# Mutating a minibinder against cytochrome b562

The target is cytochrome b562 from Acinetobacter.

Target sequence: MKTVWFSALFLSCFGLSHLATAATLHDNMVTIATAYADFNKSTNANDASSALTKMRMAALDSKTSKPNKLKNQPDNSAPVKDYQAGLDQLVAEIDKTSGLVKANQLAQAKVEGKNLLNIRNENHKRFK

Starting binder sequence: SFLDDVEDLLESLLALAAEFGDEEFIDGFDDYFEDQGYSRRERRRMLRRLRRMWREWEREEEED

Backbone model:
């Protein structure tokens, strides 16, 4: 199955550094963190929205991977499903925050963005 | 001081990623710091601070 793809994908997929997977979980976690930092530093709606979009995409992509602590768990196991649900909660909060940015309420979006930390604290207790 | 000036940035970087990663992902922030314009010496100090913050947090969790 894969012997055909590496030649065709090379020609049609410029930027083969992500050929084996999309971004790694490591890369996605770095992106979530740096996008959150960029959102906090933003001073206009366009920069805030761009940061939240990057964060959202990395969070969704992270659902296709397992953190090292869950590597030995089956993909359909309760711990893996709880991990994915935590990411779903993060995406929902990102979407709420983005709605405020799009409504030209950047100050309120910054206040709402602190709820991203609350989701982190709840999930931290569940997975440590 | 330099580390005091970047403390909010470092806390933001650690806040979300700590839930979903391990200590080794912290090395991934080097490229981000370089893009933000920090020198090699500054980046090393920030990365060491992040690792110390991560280990402190892990140690406190294990003591419970």
């Amino acid at each position: 199955m894969k012997t055909v793809w590496f030649s065709a994908l090379f020609l049609s997929c410029f930027g083969l550094s992500h050929l084996a997977t999309a971004a790694t979980l490591h890369d996605n976690m770095v992106t979530i963190a740096t996008a959150y930092a960029d959102f906090n530093k933003s001073t206009n709606a366009n920069d805030a929205s761009s940061a939240l979009t990057k964060m959202r995409m990395a969070a969704l992509d992270s659902k296709t991977s397992k953190p090292n602590k869950l590597k030995n768990q089956p993909d359909n196991s309760a711990p893996v499903k709880d991990y994915q649900a935590g990411l779903d909660q993060l995406v929902a909060e990102i979407d709420k925050t983005s709605g405020l940015v799009k409504a030209n309420q950047l100050a309120q979006a910054k206040v709402e963005g602190k709820n991203l930390l609350n989701i982190r604290n709840e999930n931290h207790k569940r997975f440590k | 001081s330099f580390l005091d000036d970047v403390e909010d940035l470092l806390e933001s970087l650690l806040a979300l990623a700590a839930e979903f990663g391990d200590e080794e992902f912290i090395d991934g922030f080097d490229d981000y710091f370089e893009d933000q314009g920090y020198s090699r010496r500054e980046r090393r100090r920030m990365l060491r601070r992040l690792r110390r913050m991560w280990r402190e947090w892990e140690r406190e969790e294990e003591e419970d």

All structures and binding outcomes here are computer predictions, not measurements.

## 1. E24T/G28S

Both mutations lie in the binder's second helix, where E24 has a backbone hydrogen bond with target H26 and G28 only grazes H26 and V30. The pair is predicted to be harmless but no improvement, so the starting design remains the running best.

T24 has no lasting contact, while S28 hydrogen-bonds to H26 and rests against V30. The new hydrogen bond may make up for the lost one.

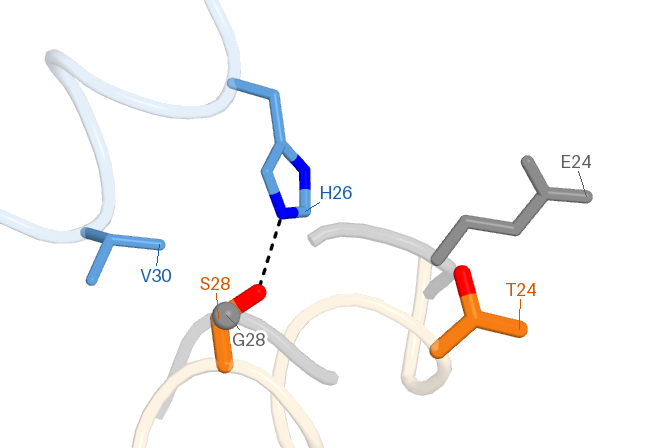
G28S and E24T near target H26 and V30, with old side chains in gray, new ones in orange and target residues in blue. In every panel, a dashed line is a polar contact in that particular model; a bond that most other predictions lack is treated as absent in the text.

## 2. F25L/F29L

Two phenylalanines in the second helix become leucines. F25 lies against target H26 and V30, with a backbone hydrogen bond to H26, and F29 covers V30, A33 and T34. This mutant is expected to be a much weaker binder and is dropped.

It cannot be placed reliably on the target. Leucine is still hydrophobic, but may be too small to replace a broad aromatic ring at one or both sites.

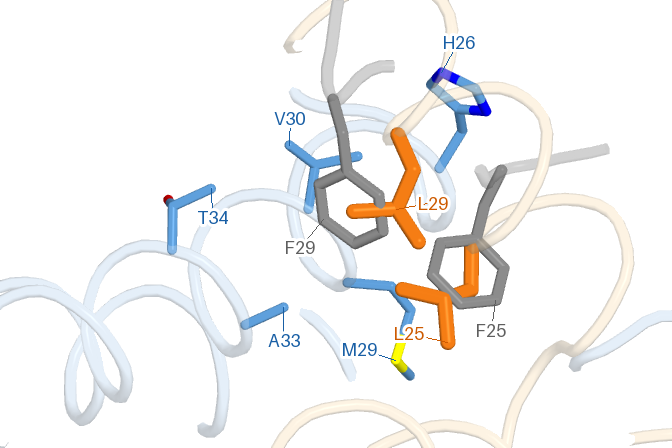
F25L and F29L with target H26, M29, V30, A33 and T34.

## 3. E19H/F29V

E19, in the first helix, touches target R120, N123 and H124 and hydrogen-bonds to the H124 backbone. It becomes histidine, while valine replaces the F29 ring over target V30, A33 and T34. The combination is predicted to be very harmful.

Again no trustworthy binding position emerges. Both discarded mutants that shrink F29 fare badly, which suggests the ring matters, though each carries a second mutation.

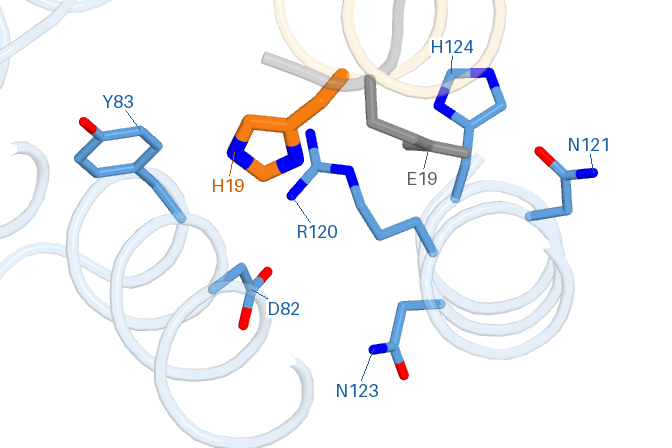
E19H with target D82, Y83, R120, N121, N123 and H124.

## 4. L16A/Q36R

L16 reaches from the first helix to target I32, Y36, L117 and R120, and Q36 in the second helix hydrogen-bonds to target K41. With alanine and arginine in their places, the mutant is expected to be a weaker binder and is set aside.

Its placement is uncertain, so any explanation rests on chemistry. Alanine could leave a hydrophobic gap, and arginine could be repelled by K41.

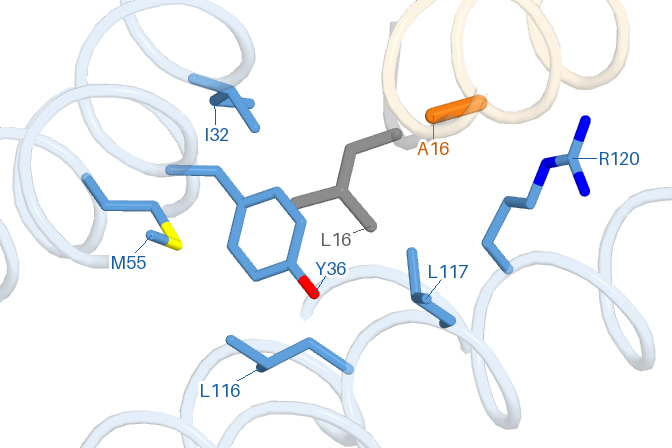
L16A, overlaid on the earlier design's pose, with target I32, Y36, M55, L116, L117 and R120.

## 5. F20Y/Y32H

F20, at the end of the first helix, nestles among target M29, Y83 and L87. Y32, in the second, lies along T34 and D38 and hydrogen-bonds to D38. Mutating them to tyrosine and histidine is predicted to be very harmful, and neither mutation is kept.

The prediction offers no dependable arrangement of the complex. A hydroxyl may be unwelcome in the largely nonpolar site around F20, or histidine may be too short to reach D38.

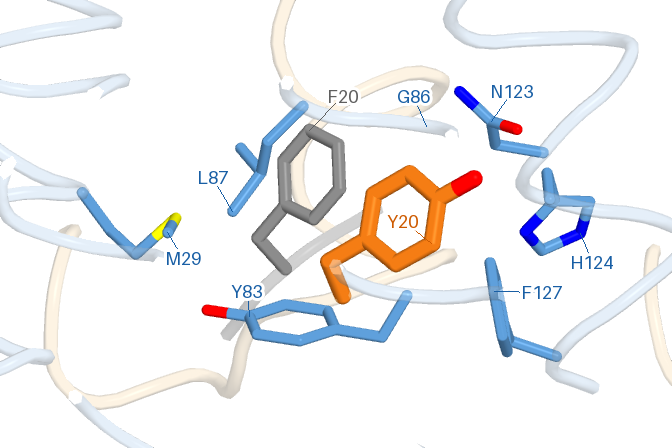
F20Y, overlaid on the earlier design's pose, with target M29, Y83, G86, L87, N123, H124 and F127.

## 6. L13M/W57L

L13 in the first helix sits over target A33, T34 and A37, while W57 in the third leans on H124. The mutant with methionine and leucine here is expected to be a stronger binder, and it becomes the running best.

M13 touches the same three residues, and L57 only brushes R120. Elsewhere, binder E19 gains a salt bridge to R120, F20 reaches G86 and S12 shifts from A37 to L117, while L16 loses I32 and R120. Flexible methionine may let the helix settle differently, but removing the bulky tryptophan could also be responsible.

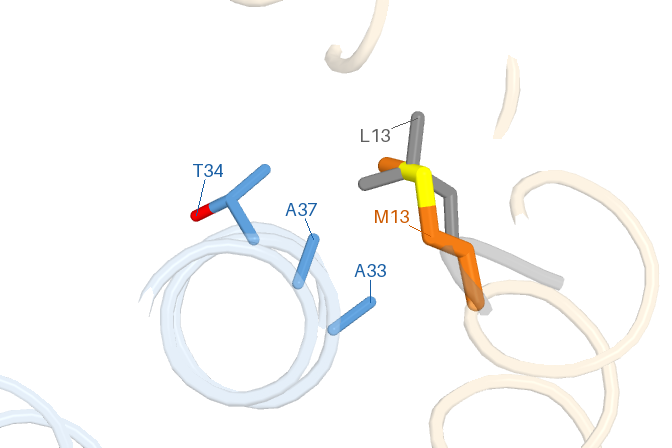
L13M with target A33, T34 and A37.

## 7. M13L/W54H

M13, over target A33, T34 and A37, returns to leucine, and W54, a third-helix residue with no sustained target contact, becomes histidine. A much weaker binder is expected, so M13 and W54 stay.

L13 misses A37, binder S12 loses L117, and F20 loses G86 and L87, although L16 regains I32. H54 makes no lasting contact either, so any effect it has is probably indirect, perhaps through the binder's own fold.

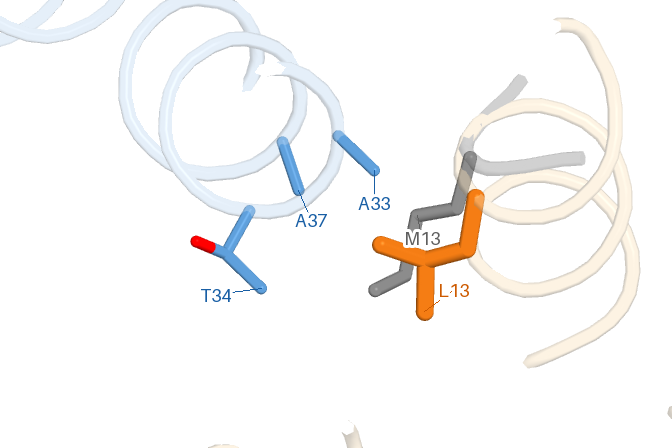
M13L with target A33, T34 and A37.

## 8. M13L/D27E

The same reversion over target A33, T34 and A37 now accompanies a conservative mutation at D27, a second-helix residue that does not engage the target. This pair is predicted to be harmful and is not adopted.

L13 keeps all three neighbors and E27 stays out of the interface, but the binder loses the contact of S12 with L117 and the salt bridge from E19 to R120. Given how mild D27E is, methionine looks preferable at position 13, though this mutant does not isolate it.

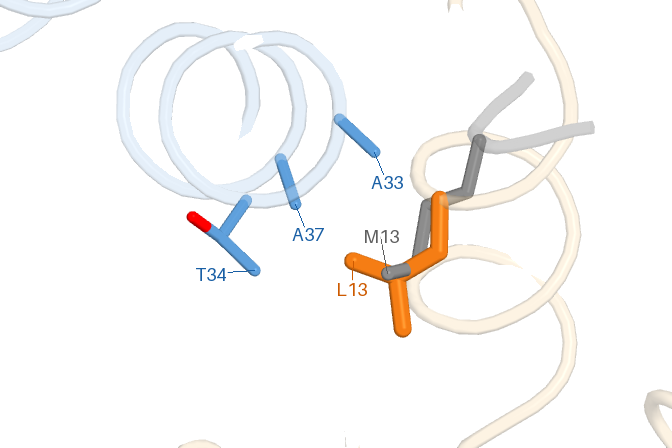
M13L beside target A33, T34 and A37.

## 9. L14F/E19M

Both positions are in the first helix. L14 has no regular target partner, whereas E19 now lies against target R120, forms a salt bridge with it and hydrogen-bonds to N123. The mutations are predicted to be helpful together, giving a new running best.

M19 lies against I119 and R120, and F14 remains out of contact. Binder L16 also recovers I32, and E61 forms a salt bridge with K69. Nonpolar contact with isoleucine and the arginine's carbon chain may outweigh the lost polar bonds, although F14 could contribute indirectly.

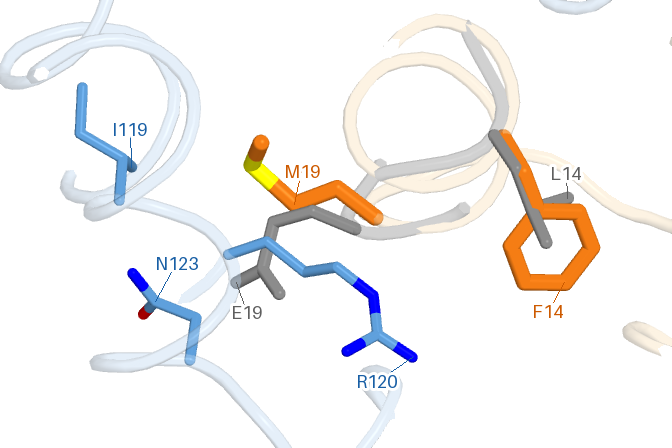
E19M and L14F with target I119, R120 and N123.

## 10. L57M/E61K

In the third helix, L57 now touches target R126, and E61 forms salt bridges with K69 and R126. Substituting methionine and lysine is expected to give a weaker binder, leaving the running best unchanged.

M57 touches H124, while K61 meets H124 and K128 and sits close to K69. Trading two salt bridges for neighboring positive charges is the likeliest cause, though L57M may share in the effect.

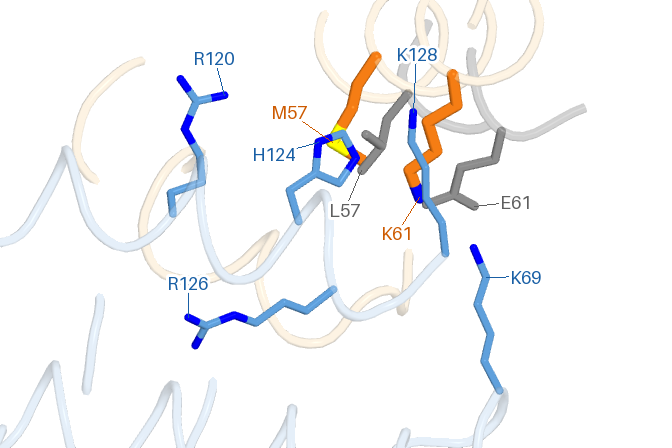
E61K and L57M with target K69, R120, H124, R126 and K128.

## 11. L16T

In the running best, L16 contacts target I32, A33, Y36 and L117. Threonine here is predicted to be very harmful, so leucine is retained.

T16 reaches only Y36, and binder S12 loses L117. This single mutation implicates position 16 directly: a short, polar side chain probably cannot fill the hydrophobic site. That also fits the result for L16A/Q36R.

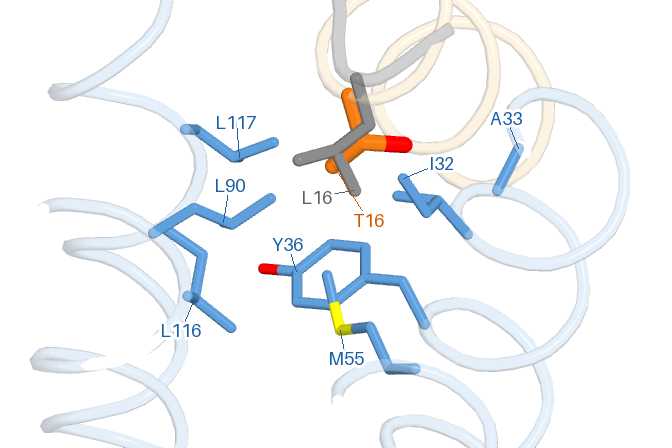
L16T with target I32, A33, Y36, M55, L90, L116 and L117.

## 12. L9E

L9, in the first helix, makes only glancing contact with target A37. With glutamate there, the mutant is expected to be a much stronger binder and takes over as the running best.

E9 rests against A37 and forms a salt bridge with K41, which binder Y32 now also hydrogen-bonds. Farther off, binder F25 gains M29, and D22 gains P67 while losing a hydrogen bond to N68. The gain probably comes from replacing an underused hydrophobic residue with a charge that complements the lysine.

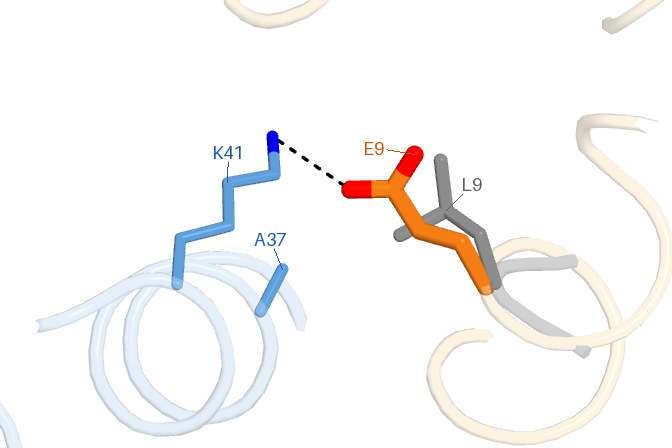
L9E with target A37 and K41.

## 13. M13L/A18P

Leucine again replaces M13 over target A33, T34 and A37, and proline replaces A18, a first-helix residue with no persistent target contact. The prediction is that this pair is very harmful, and it is discarded.

L13 keeps the same neighbors, and P18 touches R120 and H124, with a backbone hydrogen bond to H124. However, binder S12 moves from Y36 and L117 to A37 and N40, and L16 loses L117. Proline may distort the helix, adding to any cost of M13L.

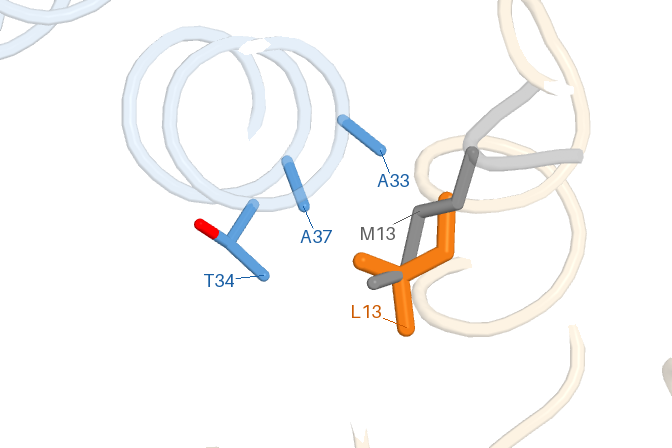
M13L next to target A33, T34 and A37.

## 14. R45L/W54H

Neither R45 nor W54, both in the third helix, is in regular contact with the target. The mutant is expected to be a far weaker binder, so both original residues stay.

L45 and H54 are also out of contact, yet binder M19 loses I119, F20 loses G86 and D22 loses P67, while F29 gains T34. Direct contacts do not explain the result. Both mutants carrying W54H fare very poorly, hinting that tryptophan supports the binder's fold.

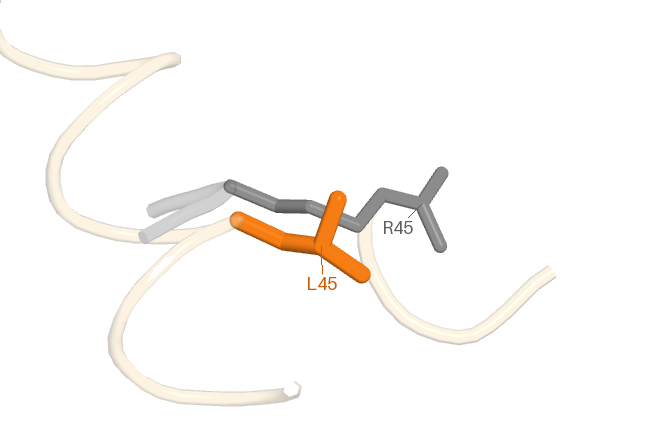
R45L, with no target residue close enough to be drawn.

## 15. E24A

E24, early in the second helix, lies against target H26 and has a backbone hydrogen bond with it. On its own, alanine here is predicted to be very harmful and is not carried forward.

A24 only skims H26, and the contacts of binder M19 with I119, F20 with G86 and D22 with P67 disappear, though L16 gains A33 and F29 gains T34. The glutamate may help hold the binder against H26. Its loss was tolerated in E24T/G28S, possibly because S28 supplied another hydrogen bond to that histidine.

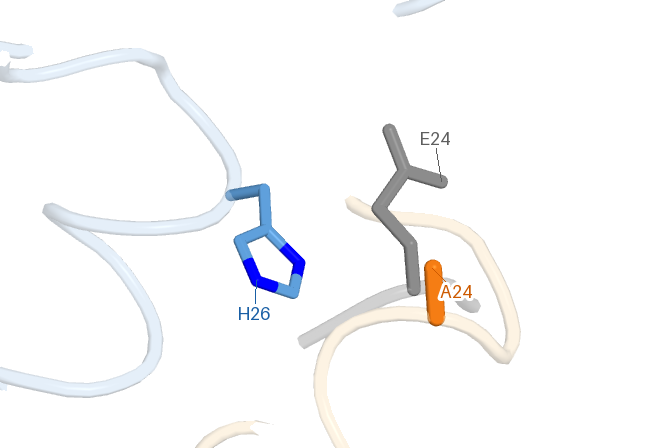
E24A with target H26.

## 16. A18P/E24A

This mutant combines proline at A18, which lies outside the interface, with alanine at E24, the partner of target H26. A much weaker binder is expected, and the running best stands.

P18 has a backbone hydrogen bond with H124, but A24 hardly reaches H26. Binder S12 shifts as it did in the other proline mutant, and M13 loses T34. E24A alone could account for the outcome, so proline's share is unclear.

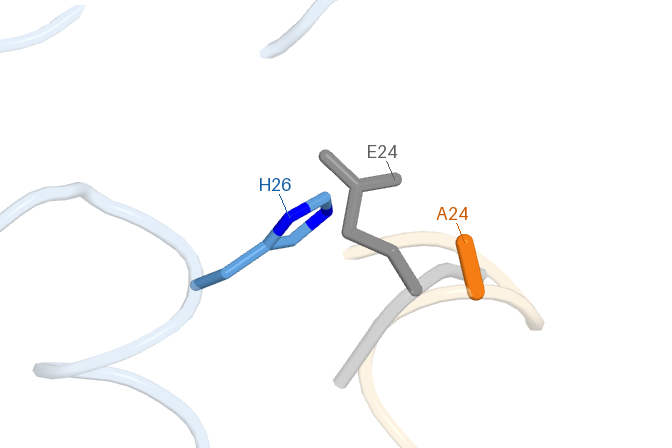
E24A beside target H26.

## The resulting design

The best design overall is the mutant from step 12, carrying L9E/L13M/L14F/E19M/W57L. It is expected to be a much stronger binder than the starting design, and its interface is predicted with confidence.

Final binder sequence: SFLDDVEDELESMFALAAMFGDEEFIDGFDDYFEDQGYSRRERRRMLRRLRRMWRELEREEEED

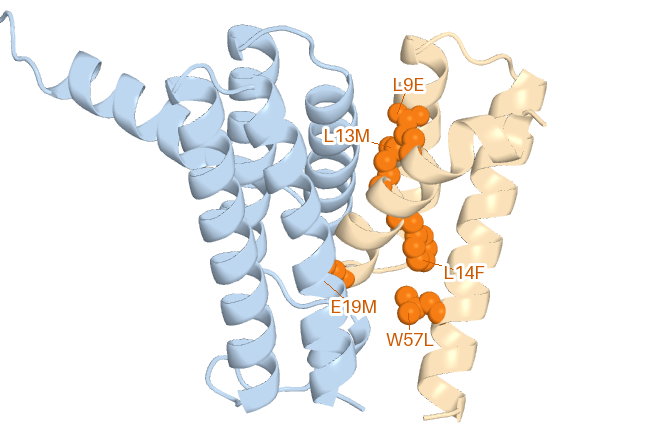
The whole final complex, with the target in pale blue, the binder in pale orange and side chains that differ from the start as orange spheres.

## What this target wants from a binder

The predictions favor a hydrophobic center supplied by the binder's first helix. The firmest case is leucine at 16, against target I32, Y36, L116 and L117. Evidence from paired mutations also supports M13 over A33, T34 and A37, M19 against I119 and R120, and F20 among M29, Y83, G86 and L87. The second helix appears best served by aromatic rings: F25 at target M29, F29 over V30 and A33, and Y32 bonding to D38 and K41.

Around this center, the predictions favor acidic binder residues: E9 facing K41 and E24 beside H26, each backed by a single mutation, and probably E61 near K69.

They disfavor a small or polar residue at 16 and alanine at 24. With less certainty, because these mutations came in pairs, they also argue against shrinking the aromatic residues, adding a hydroxyl at 20, placing positive charges opposite K41 or K69, putting proline in the first helix, and replacing binder W54, even though it has no lasting contact with the target.